# An antibody Fv against a DUF3221 domain-containing protein

Our target is a DUF3221 domain-containing protein from Lysinibacillus.

Target sequence: MKQYFILSFFITVILFAGCTDPNQRNITEPVLNWNGYNYIVTNEPITQDQIEEKIGEITKETTVLPTKHEEGYRLKTGVNIYIIKGEEISSDIDSIMAIEIEGEFKVVRRIVGIN

Starting Fv, numbered sequentially along each chain: VH: EVQLVESGGGLVQPGGSLRLSCAASGFTFGLYNMNWVRQAPGKGLEWVGEIKKKFLSYTTHYAESVKGRFTISRDDSKNSLYLQMNSLKTEDTAVYYCARAVLNFVGSYPHLIGFSPWGQGTTVTVSS VL: DIVMTQTPLSLSVTPGQPASISCKSSQSLLNSYGKQLLNWVLQKPGQSPQRLIYEASKRHSGVPDRFSGSGSGTDFTLKISRVEAEDVGVYYCMQSLDLPTFGQGTKLEIK

Every structure and binding outcome you meet here is computed, and none has been measured.

## The heavy-chain loops around E87, D94 and I96

We begin with H:Y32K and L:N31F, where H: and L: mark the binder's heavy and light chains and target residues go unprefixed. H:Y32, in CDR-H1, rests against E87 and I96 and hydrogen-bonds to E87 and the D94 backbone. L:N31, in CDR-L1, has no consistent partner.

Checked in silico, the pair looks like a major downgrade. The model cannot place this mutant reliably, so we have no new contacts to read. Losing the well-connected tyrosine is the likelier cause, but we cannot separate the edits.

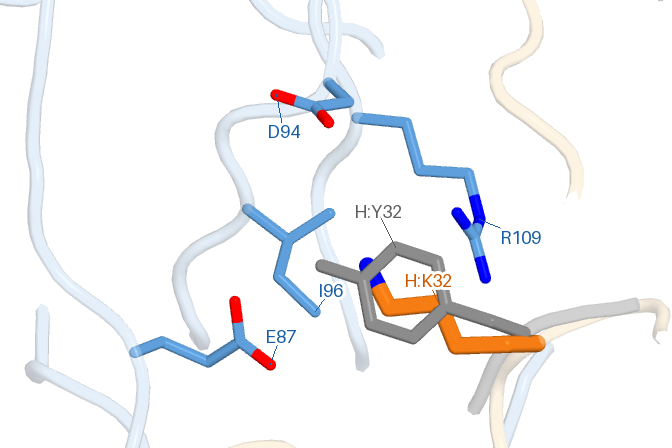
H:Y32K, with the old side chain in gray, the new one in orange, and target residues E87, D94, I96 and R109 in blue. Dashes in these pictures mark polar contacts in a single prediction; the text follows the consensus of the predictions, so the two can differ.

Next, the binder is changed by H:R100N and L:D98E. H:R100, in CDR-H3, forms a salt bridge with D94, while L:D98, in CDR-L3, makes no lasting contact.

What follows for predicted binding is severe impairment, again without a trustworthy structure. Asparagine is short and neutral and cannot make that salt bridge. This may explain the drop, although the light-chain edit could contribute.

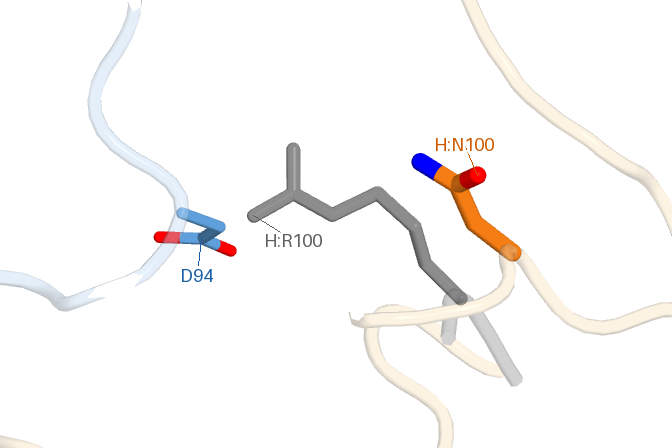
H:R100N beside target residue D94.

Now take H:L31I. This CDR-H1 leucine lies against I96 and V107, and its backbone hydrogen-bonds to R109.

In terms of predicted binding, the edit is a step backward, so the start remains our working design. The mutant's placement is uncertain. Isoleucine is just as hydrophobic but branches closer to the backbone, which suggests that shape matters on this patch.

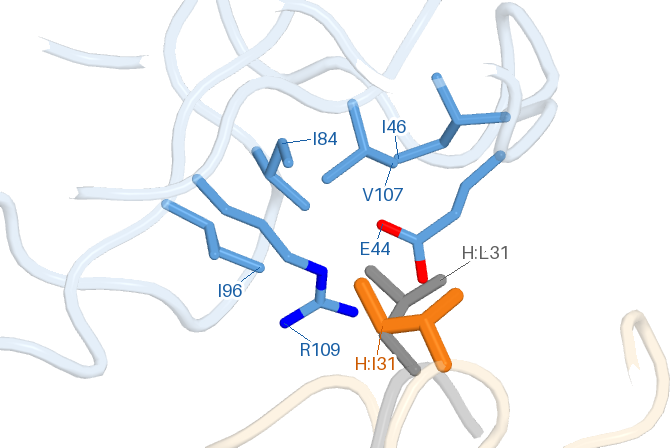
H:L31I among target residues I46, I84, I96, V107 and R109.

## The light chain beside V112

L:K58R changes a CDR-L2 lysine that only grazes V112 and G113.

In silico, this looks like a large upgrade, and it becomes the working design. L:R58 settles against V112, H:N104 also packs there, and L:K35 gains a hydrogen bond to the G113 backbone. The charge is unchanged, so arginine's longer reach and flat guanidinium group may seat this target loop better.

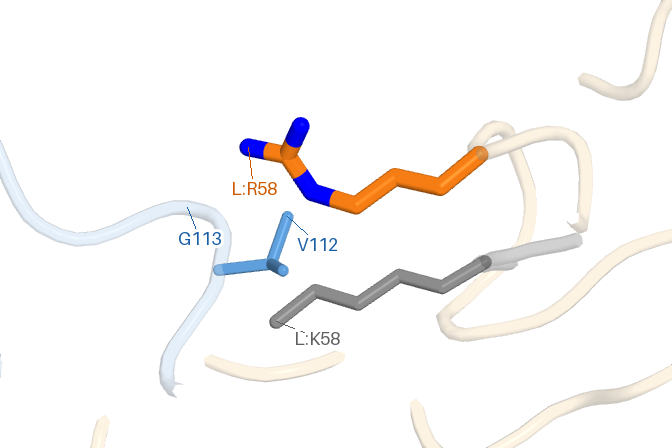
L:K58R with target residues V112 and G113.

## CDR-H1 and the tip of CDR-H3

This mutant combines H:T28A and H:Y32R. H:T28 lies against E87, hydrogen-bonds to it through both side chain and backbone, and also bonds to the K85 backbone. H:Y32 hydrogen-bonds to E87 and touches both E87 and I96.

The predicted result is enhanced binding, and we carry both edits forward. H:A28 retains the backbone bond and packing at E87. H:R32 forms a salt bridge with E87, bonds to the D94 backbone and still touches I96. H:L31 picks up I46, while the contacts that arrived with L:K58R drop away. Arginine seems suited to these acidic neighbors, but this mutant alone cannot tell us which edit helps.

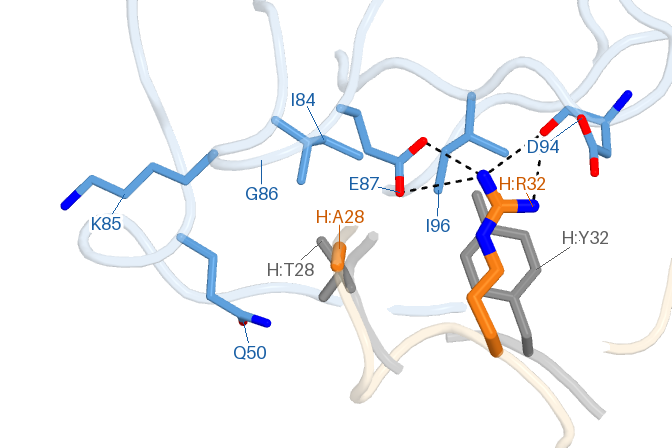
H:T28A and H:Y32R near target residues K85, E87, D94 and I96.

H:G107Q adds a side chain to a CDR-H3 glycine whose backbone hydrogen-bonds to R109.

For modelled binding, this is neither a gain nor a loss, and we keep glycine. The binder shifts on the target, with glutamine touching N26 and bonding to its backbone. One attachment apparently substitutes for another.

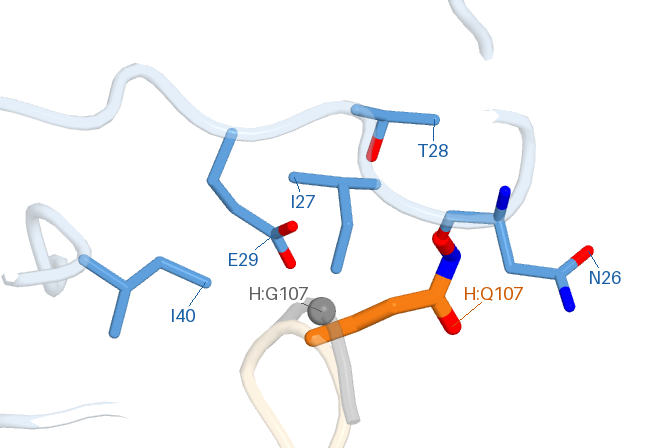
H:G107Q with target residues N26, I27, T28, E29 and I40.

What about H:R32Y, which restores tyrosine while leaving H:A28 in place? The outgoing arginine pairs with E87, bonds to the D94 backbone and touches I96.

Checked computationally, it looks like a wash, so H:R32 stays. Tyrosine reaches the same partners, with a hydrogen bond replacing the salt bridge. H:N104 and L:R58 regain their packing on V112, and L:S61 bonds to D92. Since either residue serves here, we can infer that H:T28A probably supplies much of the pair's gain, though its contacts do not show why.

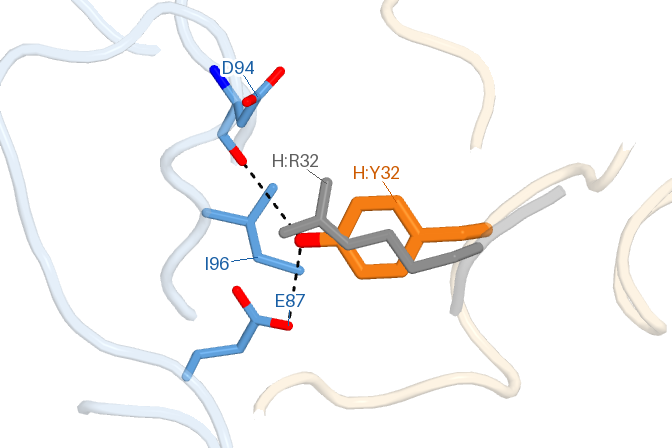
H:R32Y facing target residues E87, D94 and I96.

## CDR-H2 at E44

We move to CDR-H2 with H:K53R. The lysine lies along E44 and forms a salt bridge with it.

What follows for computed binding is enhancement, and the edit joins the working design. Arginine keeps both interactions, despite sitting near the positive R109. Over in CDR-H3, H:N104 packs against V112, and H:F105 gains contact with T42 and a backbone-to-backbone hydrogen bond with R110. The benefit may therefore come from better seating of that neighboring loop.

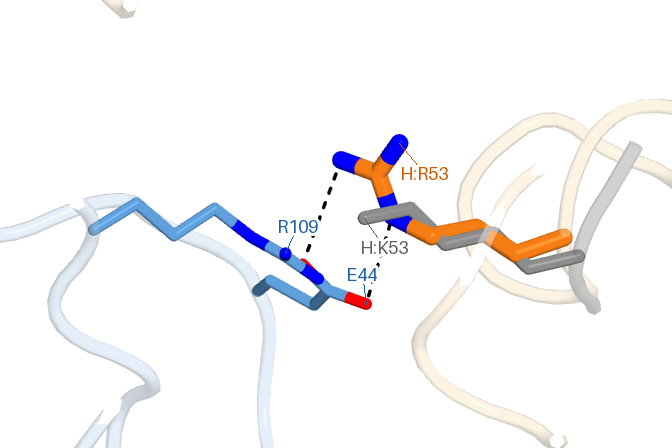
H:K53R with target residues E44 and R109.

Nearby, H:F55Y adds a hydroxyl to a ring that lies across N43, E44 and P45.

In terms of predicted binding, the mutant is level with the working design, and phenylalanine stays. Tyrosine covers the same residues, and its hydroxyl appears to find nothing useful to do.

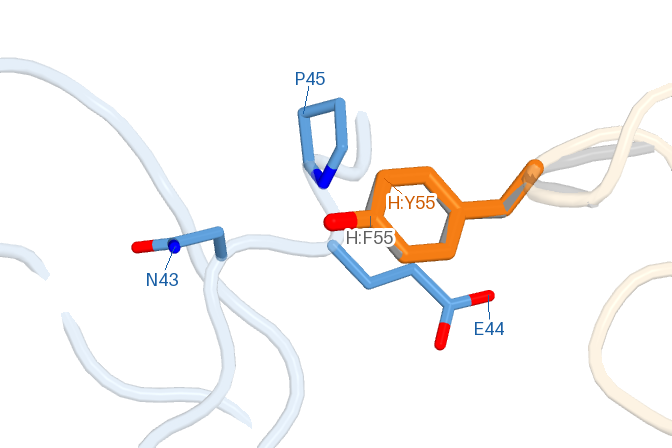
H:F55Y against target residues N43, E44 and P45.

## The heavy-chain contacts at E29, I93 and P45

H:S108Y puts a large ring in place of a CDR-H3 serine that hydrogen-bonds to E29 through both backbone and side chain.

Run through the model, it looks like a wash, and we leave it behind. Tyrosine merely brushes R25 and E29. The serine's bonds may be worth little overall, as often happens when water competes for polar groups.

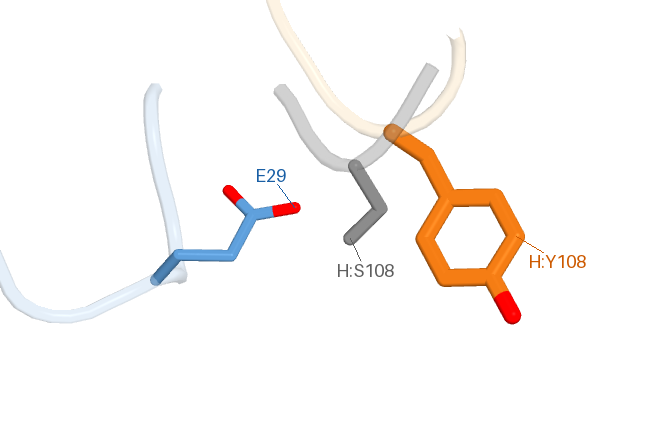
H:S108Y beside target residue E29.

Now the binder takes H:I113V and L:Y33N together. H:I113, in CDR-H3, leans on I93, while L:Y33, in CDR-L1, has no stable contact.

There is no net effect on predicted binding, and neither edit is kept. The shorter valine hardly reaches I93, and L:N33 finds no partner either. That bit of hydrophobic contact seems dispensable.

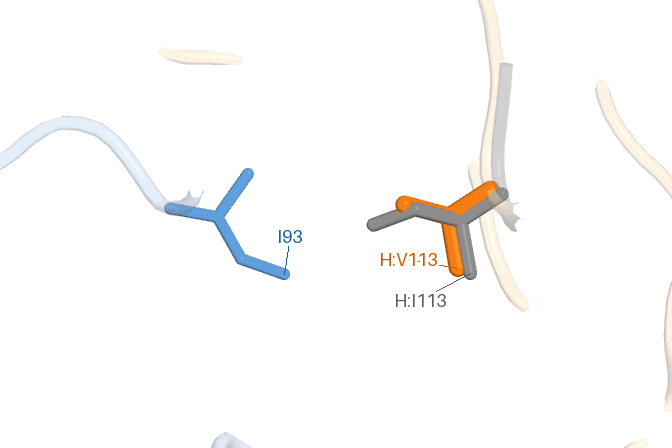
H:I113V next to target residue I93.

Consider H:R53K with H:F55V. The arginine packs and pairs with E44, and the phenylalanine spans N43, E44 and P45.

For predicted binding, this is a long step backward, and the working design stands. Lysine keeps the salt bridge, but valine touches only P45. H:F105 loses its backbone bond to R110 and H:V106 loses I114, although H:S108 gains packing on E29. Undoing the helpful arginine probably explains part of the drop. A small, beta-branched valine may add to it, but we have not seen that edit alone.

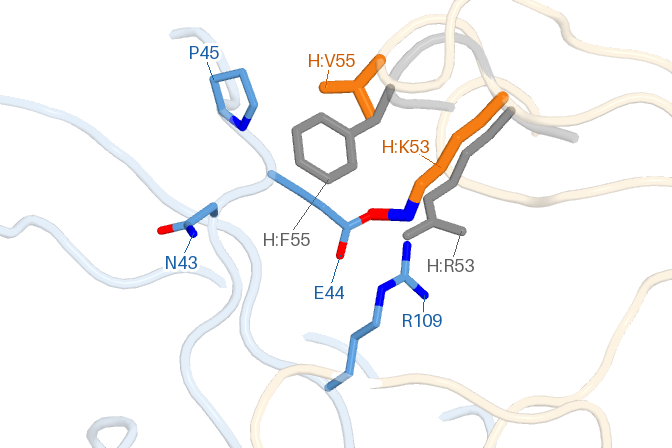
H:R53K and H:F55V with target residues N43, E44, P45 and R109.

## The target backbone at G113 and G86

L:K35R replaces a CDR-L1 lysine that, in the working design, hydrogen-bonds to the G113 backbone.

Checked in silico, it looks like an even trade, so lysine stays. Arginine bonds to the backbones of both V112 and G113 and rests against G113. The extra contacts bring no clear gain, perhaps because holding a flexible side chain still has its own cost.

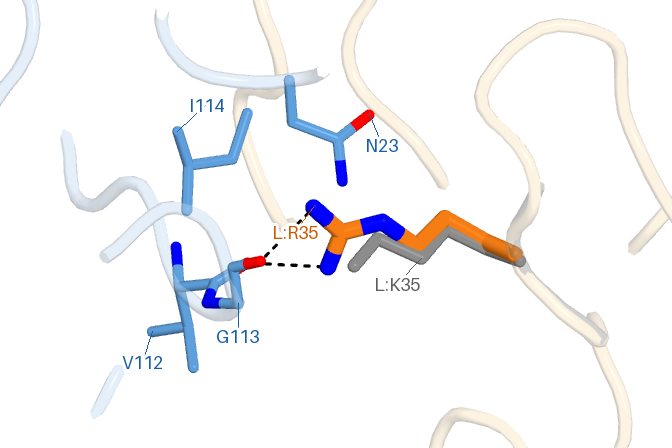
L:K35R near target residues N23, V112, G113 and I114.

With H:F27L, we change a CDR-H1 residue whose backbone hydrogen-bonds to the backbone of G86.

Modelled binding shows no net change, and we retain phenylalanine. Leucine preserves the bond, as we might expect for an interaction that uses no side-chain atoms. H:R100 gains packing on D94, and L:S61 touches and bonds to D92, without evident benefit.

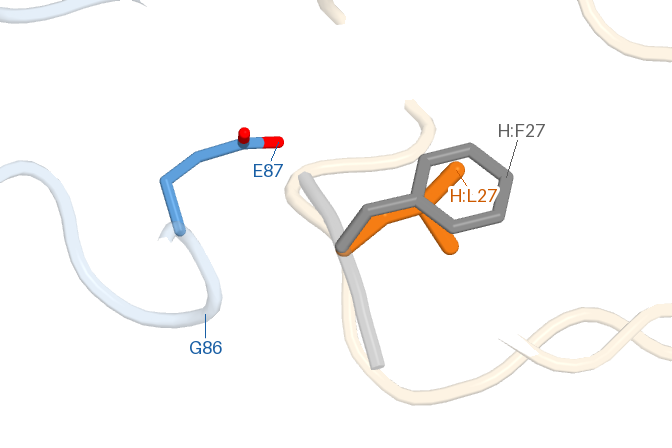
H:F27L alongside target residues G86 and E87.

## Side-chain packing at I93, E29 and E44

Here is H:I113V by itself, trimming a methyl group from the isoleucine that meets I93.

In terms of expected binding, it is neither ahead of nor behind the working design, which keeps isoleucine. Valine again only skims I93. Possibly H:N104 and L:Y54, which also touch I93, cover it well enough.

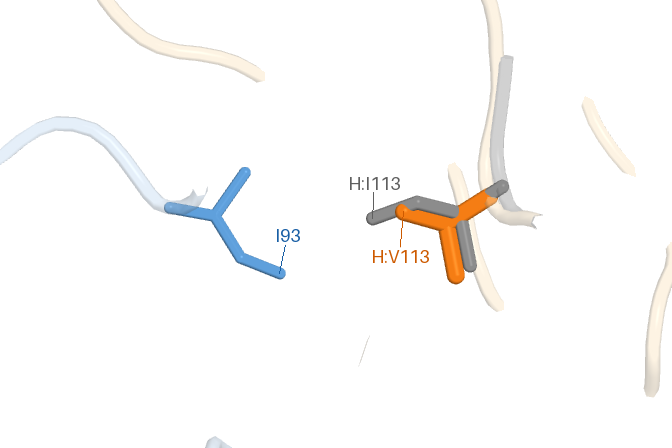
The single edit H:I113V with target residue I93.

Next we pair H:S108V with L:Y54N. The serine hydrogen-bonds to E29, and the tyrosine, a framework residue, presses against I93.

In silico, this looks like a downgrade, and neither edit goes forward. Valine lies against E29 and I40, while L:N54 has no steady hold on the target. H:N104 loses its bond to the V112 backbone, and H:F105 loses T42 and R110. Because H:S108Y is tolerated, suspicion falls on removing the light-chain ring, though valine could also disturb CDR-H3.

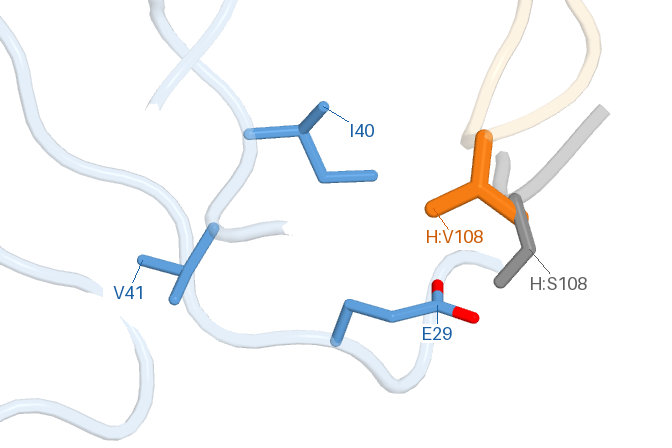
H:S108V among target residues E29, I40 and V41.

The binder is now changed by H:F55N, which puts a small polar amide in place of the ring covering N43, E44 and P45.

What follows for predicted binding is no net effect, and phenylalanine remains. Asparagine touches only E44, while H:R53 gains packing on R109. The ring thus seems optional when H:R53 is present, so its loss alone is unlikely to explain the drop with H:R53K and H:F55V.

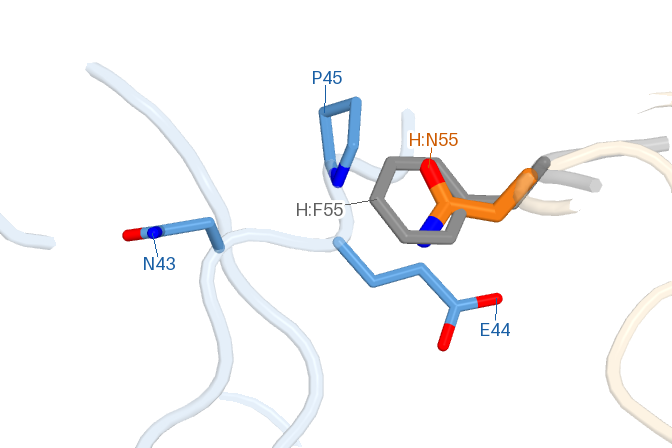
H:F55N facing target residues N43, E44 and P45.

## The whole interface

The best design in this series carries H:T28A, H:Y32R, H:K53R and L:K58R. It is predicted to bind far better than the start, with a confidently modelled interface.

Its sequence is: VH: EVQLVESGGGLVQPGGSLRLSCAASGFAFGLRNMNWVRQAPGKGLEWVGEIKRKFLSYTTHYAESVKGRFTISRDDSKNSLYLQMNSLKTEDTAVYYCARAVLNFVGSYPHLIGFSPWGQGTTVTVSS VL: DIVMTQTPLSLSVTPGQPASISCKSSQSLLNSYGKQLLNWVLQKPGQSPQRLIYEASRRHSGVPDRFSGSGSGTDFTLKISRVEAEDVGVYYCMQSLDLPTFGQGTKLEIK

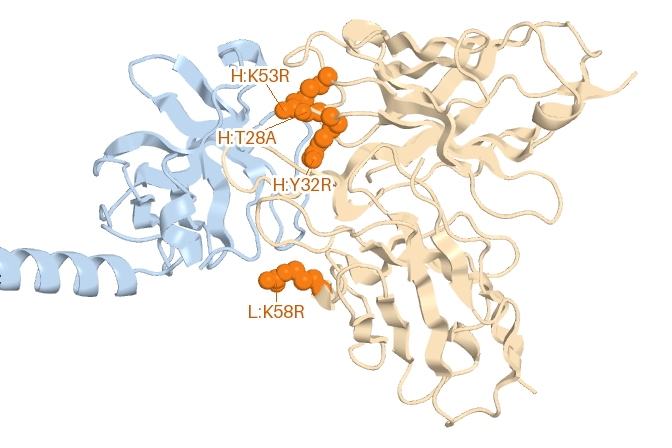
The final complex, with the target in pale blue, the binder in pale orange, and side chains that differ from the start as orange spheres.

So what does this target want? The predictions most clearly favor arginine over lysine at L:58, beside V112, and at H:53, opposite E44. In CDR-H1, they favor leucine at H:31 on the hydrophobic patch of I84, I96 and V107, probably alanine at H:28, and either arginine or tyrosine at H:32 to span E87, D94 and I96.

On the less direct evidence of paired edits, they favor keeping the positive H:R100 against D94 and the aromatic L:Y54 against I93. The best model also has H:N104 and H:F105 bonding to the target backbone at V112 and R110. There is more freedom at H:27, H:55, H:107, H:108, H:113 and L:35, where the single edits we have seen leave predicted binding about the same.

The predictions disfavor isoleucine at H:31 and the combinations containing H:Y32K, H:R100N, L:Y54N, or H:R53K with H:F55V. Above all, they favor side chains of suitable reach and shape, since matching charge or hydrophobicity alone does not make two residues equivalent on this target.